Mutating a minibinder against thiamine diphosphokinase

Target, thiamine diphosphokinase from Flavobacteriia: MQIEKDNVFEGEVLLFINGLPPKEFPDVSNFERIYCTDGAYSYLKRAGIKPNIVSGDFDSLKLDEVDEDVTKVYTPNQDLTDFEKAIFLIKNDGYSNIVVFGGSGMEQDHFLGNIHSLAKYKNELSIRCFDDYGVYFFCENTTTINGFNGKILSLIPFPEATKITSTGVKYPLEEEDLGLSKRIGTRNTITEDVVEITFTSGNLLVFIQFKK

Starting binder, 64 residues: SRALRRLRRRLVERSPDGGAVLPGEKEREEIRREALRELPPEEREEFLRAYRRAVEIFEELKRR

Here is the predicted structure of the unmutated complex.
């Protein structure tokens, strides 16, 4: 996996979900399709962005308010979150690279549910989530991060990641383990143009904060 | 037929839990035109039934 500052916002599709709307929306013209969950439709409309597809159970969004040219996907399954159902829909549409906005900043239990869904798909899809502070994603067993010198890097196991080695940061790891309720790697500083992260097993959530 | 499966997939994908797809108005018109052009009469009737069911699902959702 390679993460580059100059193209960190690039992907195949956009997905907007019902967390905090972004202060700055991406240039939507660079994406093949725009998806949103039903709870995100209203803030896209206020921002003047028309999605190609809206999905959900439509309990809170009145379908009369949805533009006639928007494809509507009814997803009544209550065993999964709207976010996970949207990911599955996008995968079934043949896409593998998803840029997500609105995945954090509101009710914190929804955020943890979103992280659960990211972990579930980390080996099938490339999913990068943005908030007003930066980007977060589950990294691959070998990951290179470029162009973020001076920015904050956090590593969070979910629930564990083993034999982690990191370079290009103020406090590097040398084949060390991280685990929830044991040890986490929050708010490190990137000190070089190239950061390298390797680990053997588990799930490692990465945060890069580049919007002070 | 292949054509019927392709056209139905764009309108209605039902799961055991009752999911459905309703394309935007312009896409629906394109789908209808293609169905009339490419399907034999018996397959057209099957397609139109699926089309009406998709519309009915979303009309019910509007009333909730």
């Amino acid at each position: 996996m390679q993460i580059e500052k100059d193209n960190v916002f690039e992907g195949e599709v956009l997905l907007f979900i019902n967390g905090l709307p972004p202060k700055e929306f991406p240039d939507v013209s660079n994406f093949e399709r725009i998806y949103c969950t039903d709870g995100a439709y209203s803030y896209l409309k206020r921002a003047g962005i028309k999605p190609n597809i809206v999905s959900g159970d439509f309990d809170s969004l009145k379908l009369d308010e949805v533009d006639e040219d928007v494809t509507k996907v009814y997803t009544p399954n209550q065993d999964l979150t709207d976010f996970e159902k949207a990911i599955f829909l996008i995968k079934n549409d043949g896409y593998s690279n998803i840029v997500v906005f609105g995945g954090s900043g509101m009710e914190q239990d929804h955020f943890l549910g979103n992280i659960h869904s990211l972990a579930k798909y980390k080996n099938e899809l490339s999913i990068r989530c943005f908030d007003d502070y930066g980007v977060y994603f589950f990294c691959e067993n070998t990951t290179t991060i470029n162009g973020f010198n001076g920015k904050i890097l956090s590593l969070i196991p979910f629930p564990e990641a083993t034999k982690i080695t990191s370079t290009g940061v103020k406090y590097p790891l040398e084949e060390e383990d991280l685990g929830l309720s044991k040890r986490i790697g929050t708010r490190n500083t990137i000190t070089e143009d190239v950061v390298e992260i390797t680990f053997t097993s588990g799930n490692l959530l990465v945060f890069i904060q580049f919007k002070k | 037929s292949r054509a019927l499966r392709r056209l139905r997939r764009r309108l209605v994908e039902r799961s055991p839990d009752g999911g459905a797809v309703l394309p935007g108005e312009k896409e629906r018109e394109e789908i209808r035109r293609e169905a009339l052009r490419e399907l034999p009469p018996e397959e057209r009737e099957e397609f139109l039934r699926a089309y009406r069911r998709a519309v009915e699902i979303f009309e019910e959702l509007k009333r909730r």

The site centered on the target strand T71–Y74, its flanking loops, and nearby helical and loop residues from D57 to D64 and K85 to D93. The binder's short strand paired with the target strand, while its third helix lay against target F58, L63, K72 and Y74. All structures and outcomes here were computed, and none was measured. Mutations always refer to the binder, and each design was made from and compared with the incumbent, the best design so far.

1. L22F with F58N ranked far lower, and no reliable complex was predicted. Binder L22 had formed a backbone hydrogen bond with target K72, and binder F58, in the third helix, had rested on target F58, K72 and Y74. A small, polar asparagine probably covered that patch poorly, though the bulkier strand residue may also have mattered.

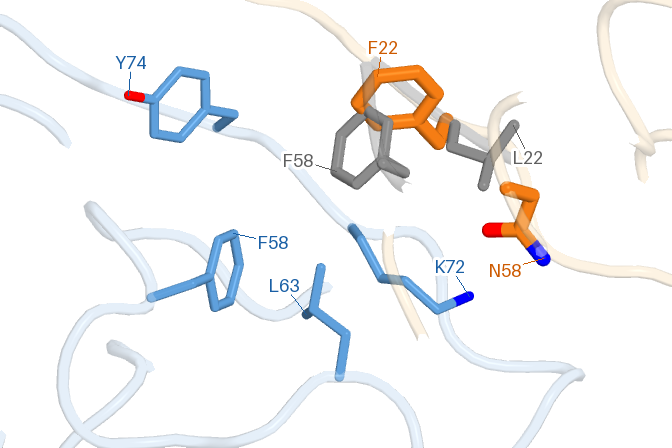
L22F and F58N near target F58, L63, K72 and Y74, with old side chains gray, new ones orange and target residues blue. Here and below, any dashes link polar atoms that lie close in one sampled model; the text goes by what most predictions agree on, which may be fewer bonds.

2. E27P with L61I was computed to be strongly unfavorable, leaving the binder's placement uncertain. Binder E27, in the second helix, had only grazed target T71, whereas L61, in the third, had contacted target L63 and Y74. Proline removes a backbone NH and isoleucine branches close to the backbone, so either could have disturbed its helix.

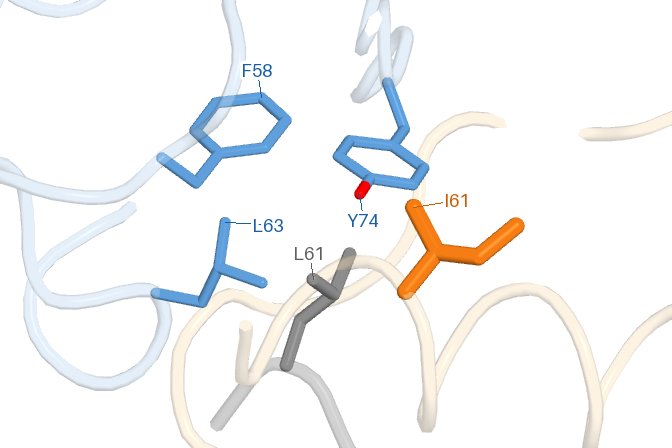
L61I overlaid on the incumbent's pose, with target F58, L63 and Y74.

3. G19A with G24I was predicted to be very harmful. These loop glycines flanked the binder strand: G19 brushed target Y74 and P76, and G24 hydrogen-bonded through its backbone to target T71. No convincing pose remained, perhaps because the turns needed glycine's flexibility or small size.

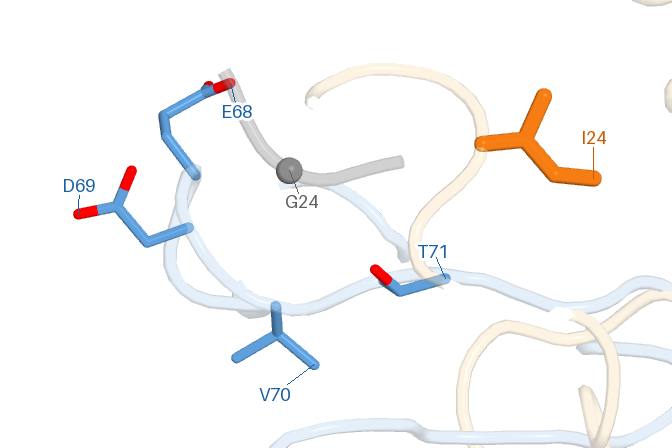
G24I overlaid on the incumbent's pose, with target E68, D69, V70 and T71.

4. L22N with F58W ranked much lower and yielded no dependable interface. Asparagine could in principle have kept the backbone bond to target K72, but it favors strands less than leucine does. Tryptophan, although aromatic, may have been too large for the space beside target K72 and Y74.

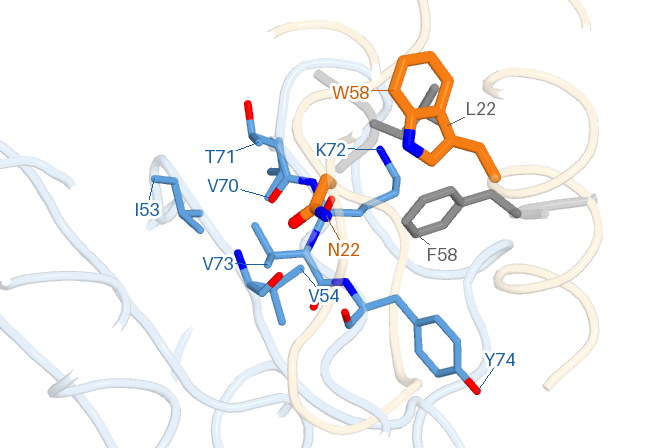
F58W and L22N overlaid on the incumbent's pose, with target residues including T71–Y74.

5. The pair A20P and G24Y was predicted to be highly deleterious, with no credible docking. Binder A20 had paired backbone to backbone with target Y74, and proline lacks the NH used in strand pairing. Tyrosine may also have crowded the turn that bonded to target T71.

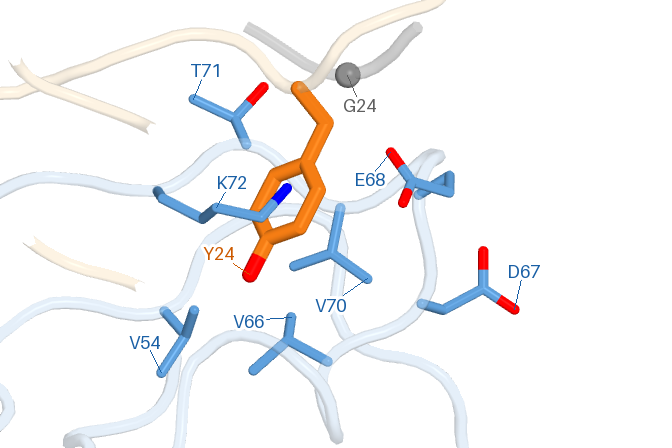
G24Y overlaid on the incumbent's pose, with target residues including E68, V70, T71 and K72.

6. E13K with S15M ranked higher and became the incumbent. Neither loop position had made a steady contact before. Binder K13 now formed a salt bridge with target D93 and leaned on L89, despite lying near the like-charged target R33. Binder M15 settled against target T75, K85, F88 and L89. Both the charge reversal and the added hydrophobic surface plausibly helped, though binder D17 now sat close to the acidic target D79.

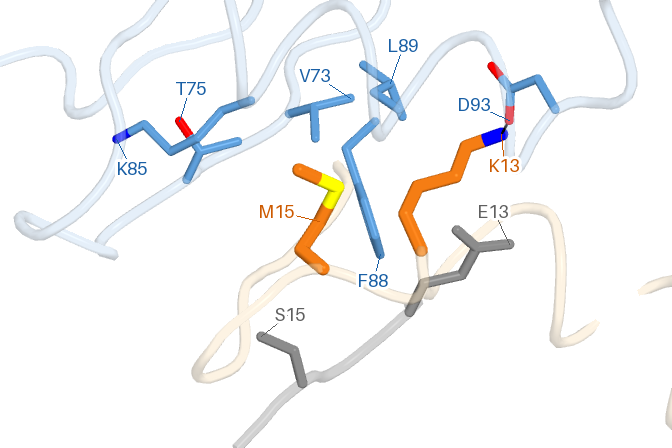
E13K and S15M near target T75, K85, F88, L89 and D93, with the old binder overlaid on the new pose.

7. R14E with L61E was computed to be markedly unfavorable. Binder loop position 14 kept its backbone hydrogen bond to target N92. E61 still touched target Y74 but lost L63, which binder F58 picked up. Placing a carboxylate on a hydrophobic patch was the likelier cost, although the charge reversal at 14 could have contributed.

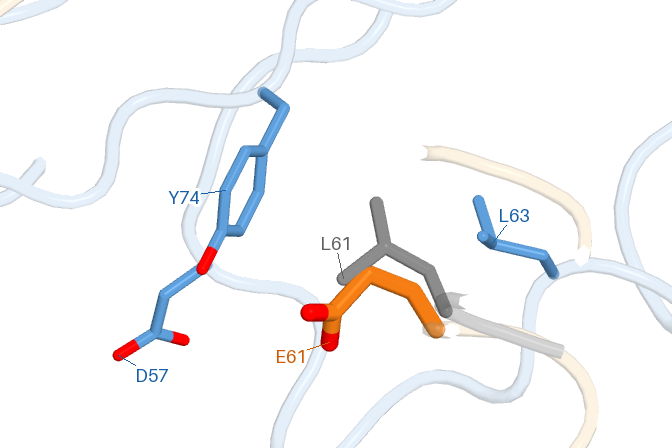
L61E near target D57, L63 and Y74.

8. For K26L with F58V, the prediction was severely deleterious, and the pose became unreliable. Binder K26, in the second helix, had lain against target D69 and made a backbone hydrogen bond to it. Leucine removed a positive charge beside that acidic loop, and valine was probably too short to replace phenylalanine against target K72 and Y74.

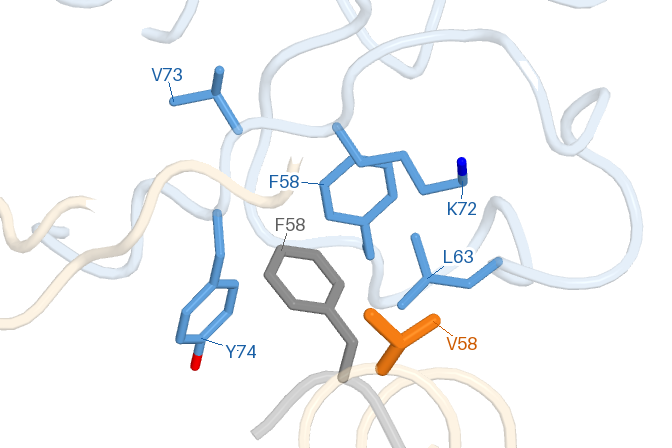
F58V near target F58, L63, K72, V73 and Y74.

9. M15P with F58N ranked far below the incumbent, without a trustworthy complex. The design gave up both the methionine that reached target F88 and L89 and the ring that covered target K72 and Y74, presumably weakening two separate hydrophobic anchors.

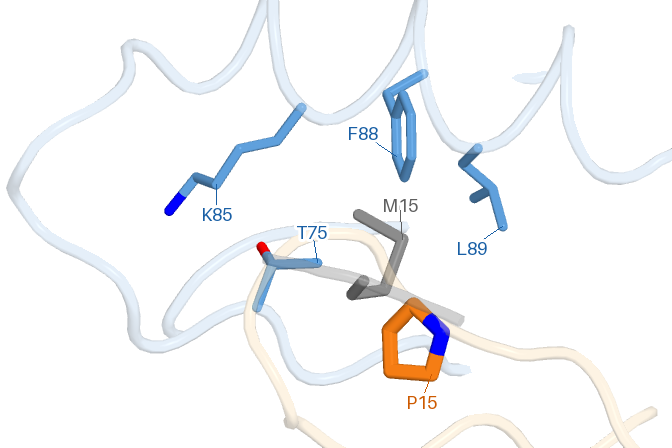
M15P near target T75, K85, F88 and L89.

10. G19A with L22E was predicted to be very harmful, and no clear binding mode emerged. Glutamate might have been expected to suit target K72, but the existing bond there ran between backbones, and glutamate is a weaker strand former than leucine. G19A had now appeared in two poor designs, suggesting that even a methyl group might strain this loop.

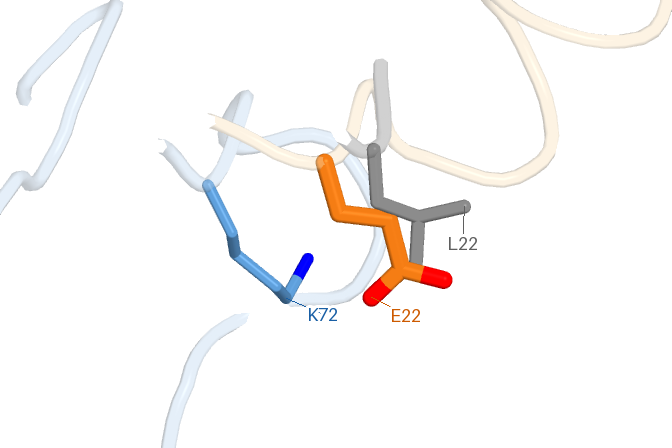
L22E overlaid on the incumbent's pose, with target K72.

11. V21M with K26P ranked lower, a plain rather than drastic drop. On the binder strand, M21 kept valine's contact with target V73 and added T71, and binder F58 also reached V73. However, P26 lost both interactions with target D69, binder E25 stopped resting on target E68, and binder E27 lost a hydrogen bond to target T71. Loosening the start of the second helix seemed to outweigh the added packing.

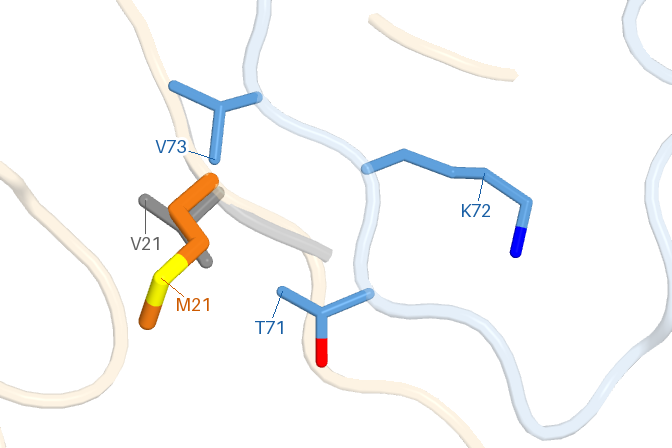
V21M near target T71, K72 and V73.

12. A20I with F58W was computed to be strongly unfavorable. Binder I20 preserved the backbone pairing with target Y74, and W58 spread across target F58, L63, K72, V73 and Y74, more than phenylalanine had touched. Yet binder K13 lost target L89 and its salt bridge to D93. The larger ring may have shifted the binder, gaining contact locally at the expense of the far end.

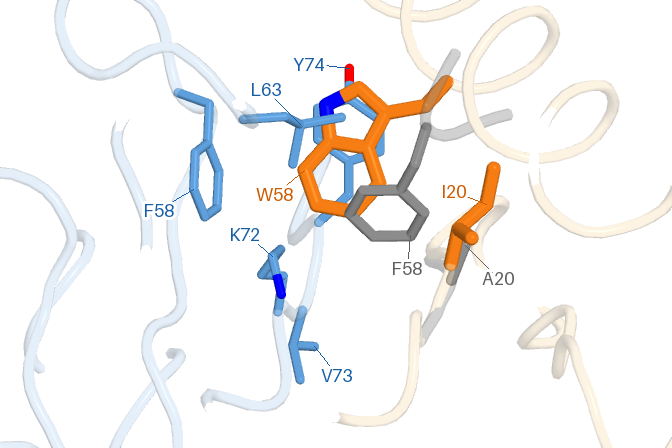
F58W and A20I near target F58, L63, K72, V73 and Y74.

13. D17E with K26R was predicted to be neutral, so the incumbent stayed. Binder E17, like the aspartate, touched and hydrogen-bonded to target N77 while remaining near the like-charged D79. Binder R26 kept lysine's contacts with target D69 and added a salt bridge. Both mutations conserved charge, and the extra bridge brought no evident gain.

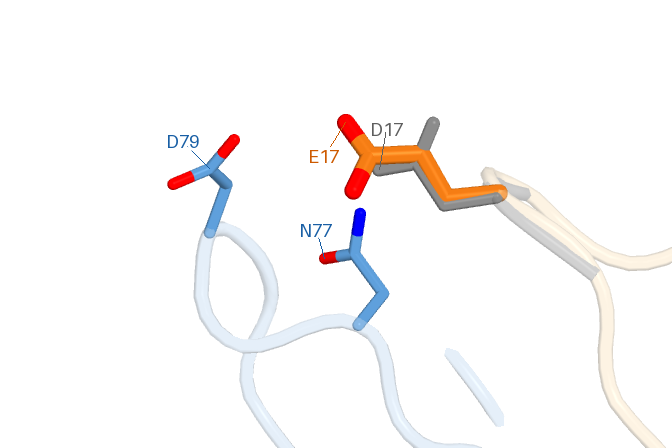
D17E near target N77 and D79.

14. G24M with R64K ranked much lower, and its docking was uncertain. Binder R64, the last residue, had formed a salt bridge with target D59 and a hydrogen bond to the target D57 backbone. Lysine kept the charge but offered fewer hydrogen-bond donors. The stronger suspicion fell on G24, since every design replacing it had fared badly.

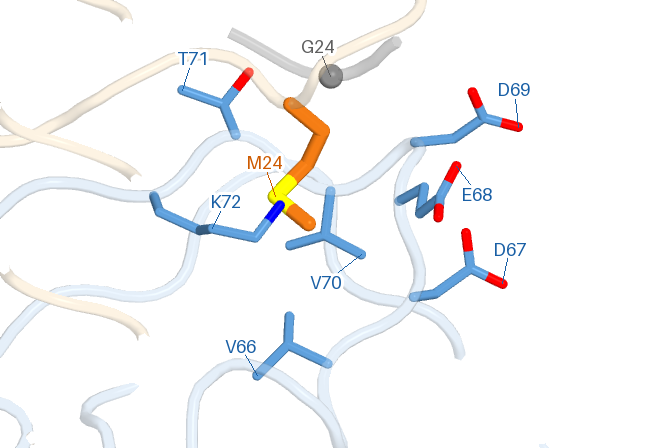
G24M overlaid on the incumbent's pose, with target V66–K72.

15. G19F with V21E was predicted to be highly deleterious, giving no dependable pose. Phenylalanine put a large ring where the binder's loop had only skimmed target Y74 and P76. Glutamate replaced the valine lying on target V73, probably a poor exchange against a nonpolar neighbor.

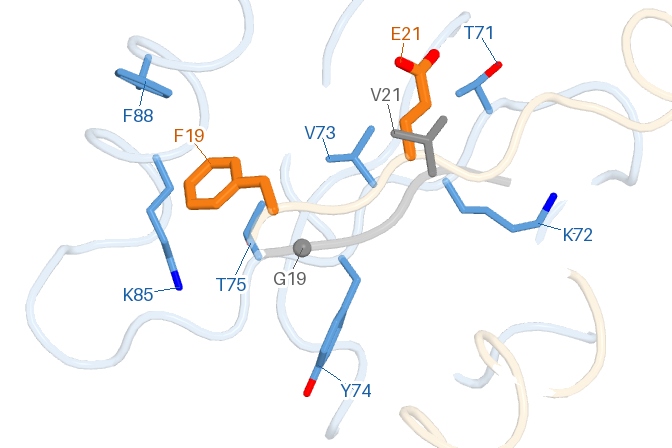
G19F and V21E near target T71–T75, K85 and F88.

16. F58D with R64H was computed to be very unfavorable, and the complex could not be placed with confidence. Aspartate put a short, charged group where a ring had covered target K72 and Y74. Histidine, shorter than arginine and mostly uncharged, was unlikely to sustain the salt bridge to target D59.

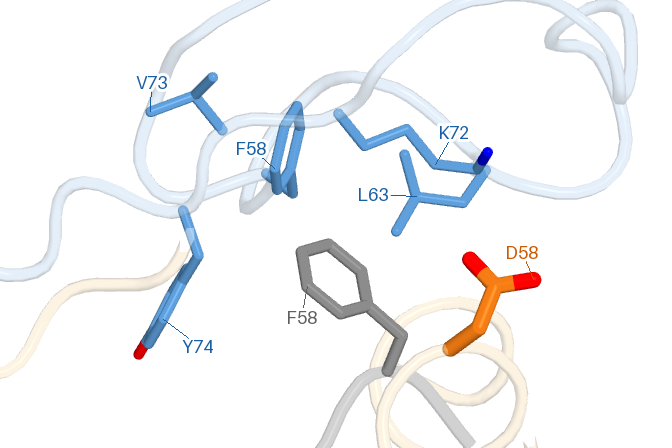
F58D near target F58, L63, K72, V73 and Y74.

17. D17Q with A20I was predicted to be beneficial and became the incumbent. Binder Q17 stayed against target N77 but traded its hydrogen bond there for one to D79, removing the like-charge pairing that both aspartate and glutamate had carried. Binder I20 kept its backbone pairing and added side-chain contact with target Y74. The two gains could not be separated, but isoleucine's success here pointed toward F58W as the problem in design 12.

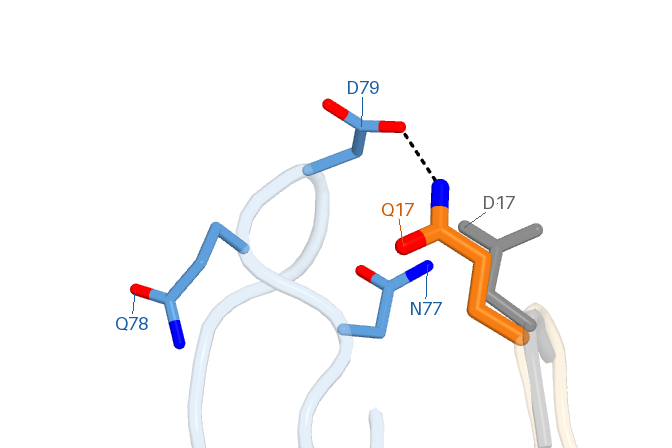
D17Q near target N77, Q78 and D79.

Design 17 was the best overall. It carried E13K, S15M, D17Q and A20I, ranked far higher than the start, and had a confidently predicted interface.

Final binder: SRALRRLRRRLVKRMPQGGIVLPGEKEREEIRREALRELPPEEREEFLRAYRRAVEIFEELKRR

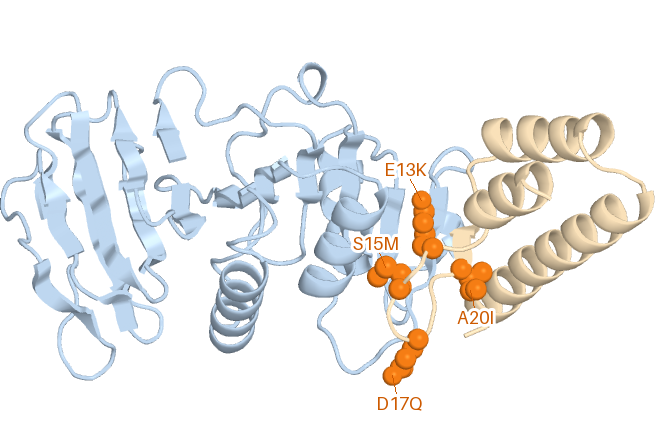
The final complex, with the target pale blue, the binder pale orange and the side chains that differ from the start as orange spheres.

The predictions favored a binder that paired its strand with target K72 and Y74, using isoleucine at 20 and leucine at 22, with a nonpolar residue at 21 and glycines at 19 and 24. On the third helix, they favored I57, F58 and L61 over the target patch of F58, L63, K72 and Y74. Every design replacing binder F58, whether with something smaller, polar or larger, ranked far lower.

In the binder's loop, the preferred combination was lysine at 13 for target D93, methionine at 15 for target F88 and L89, and an uncharged hydrogen-bonding glutamine at 17 for target D79. Positive side chains at 26, 28 and 64 suited the acidic target residues D69, E68 and D59, respectively. The predictions argued against prolines in the strand or early second helix, side chains at the flanking glycines, and acids on the hydrophobic contacts. Because mutations always came in pairs, each single-position preference remained an inference.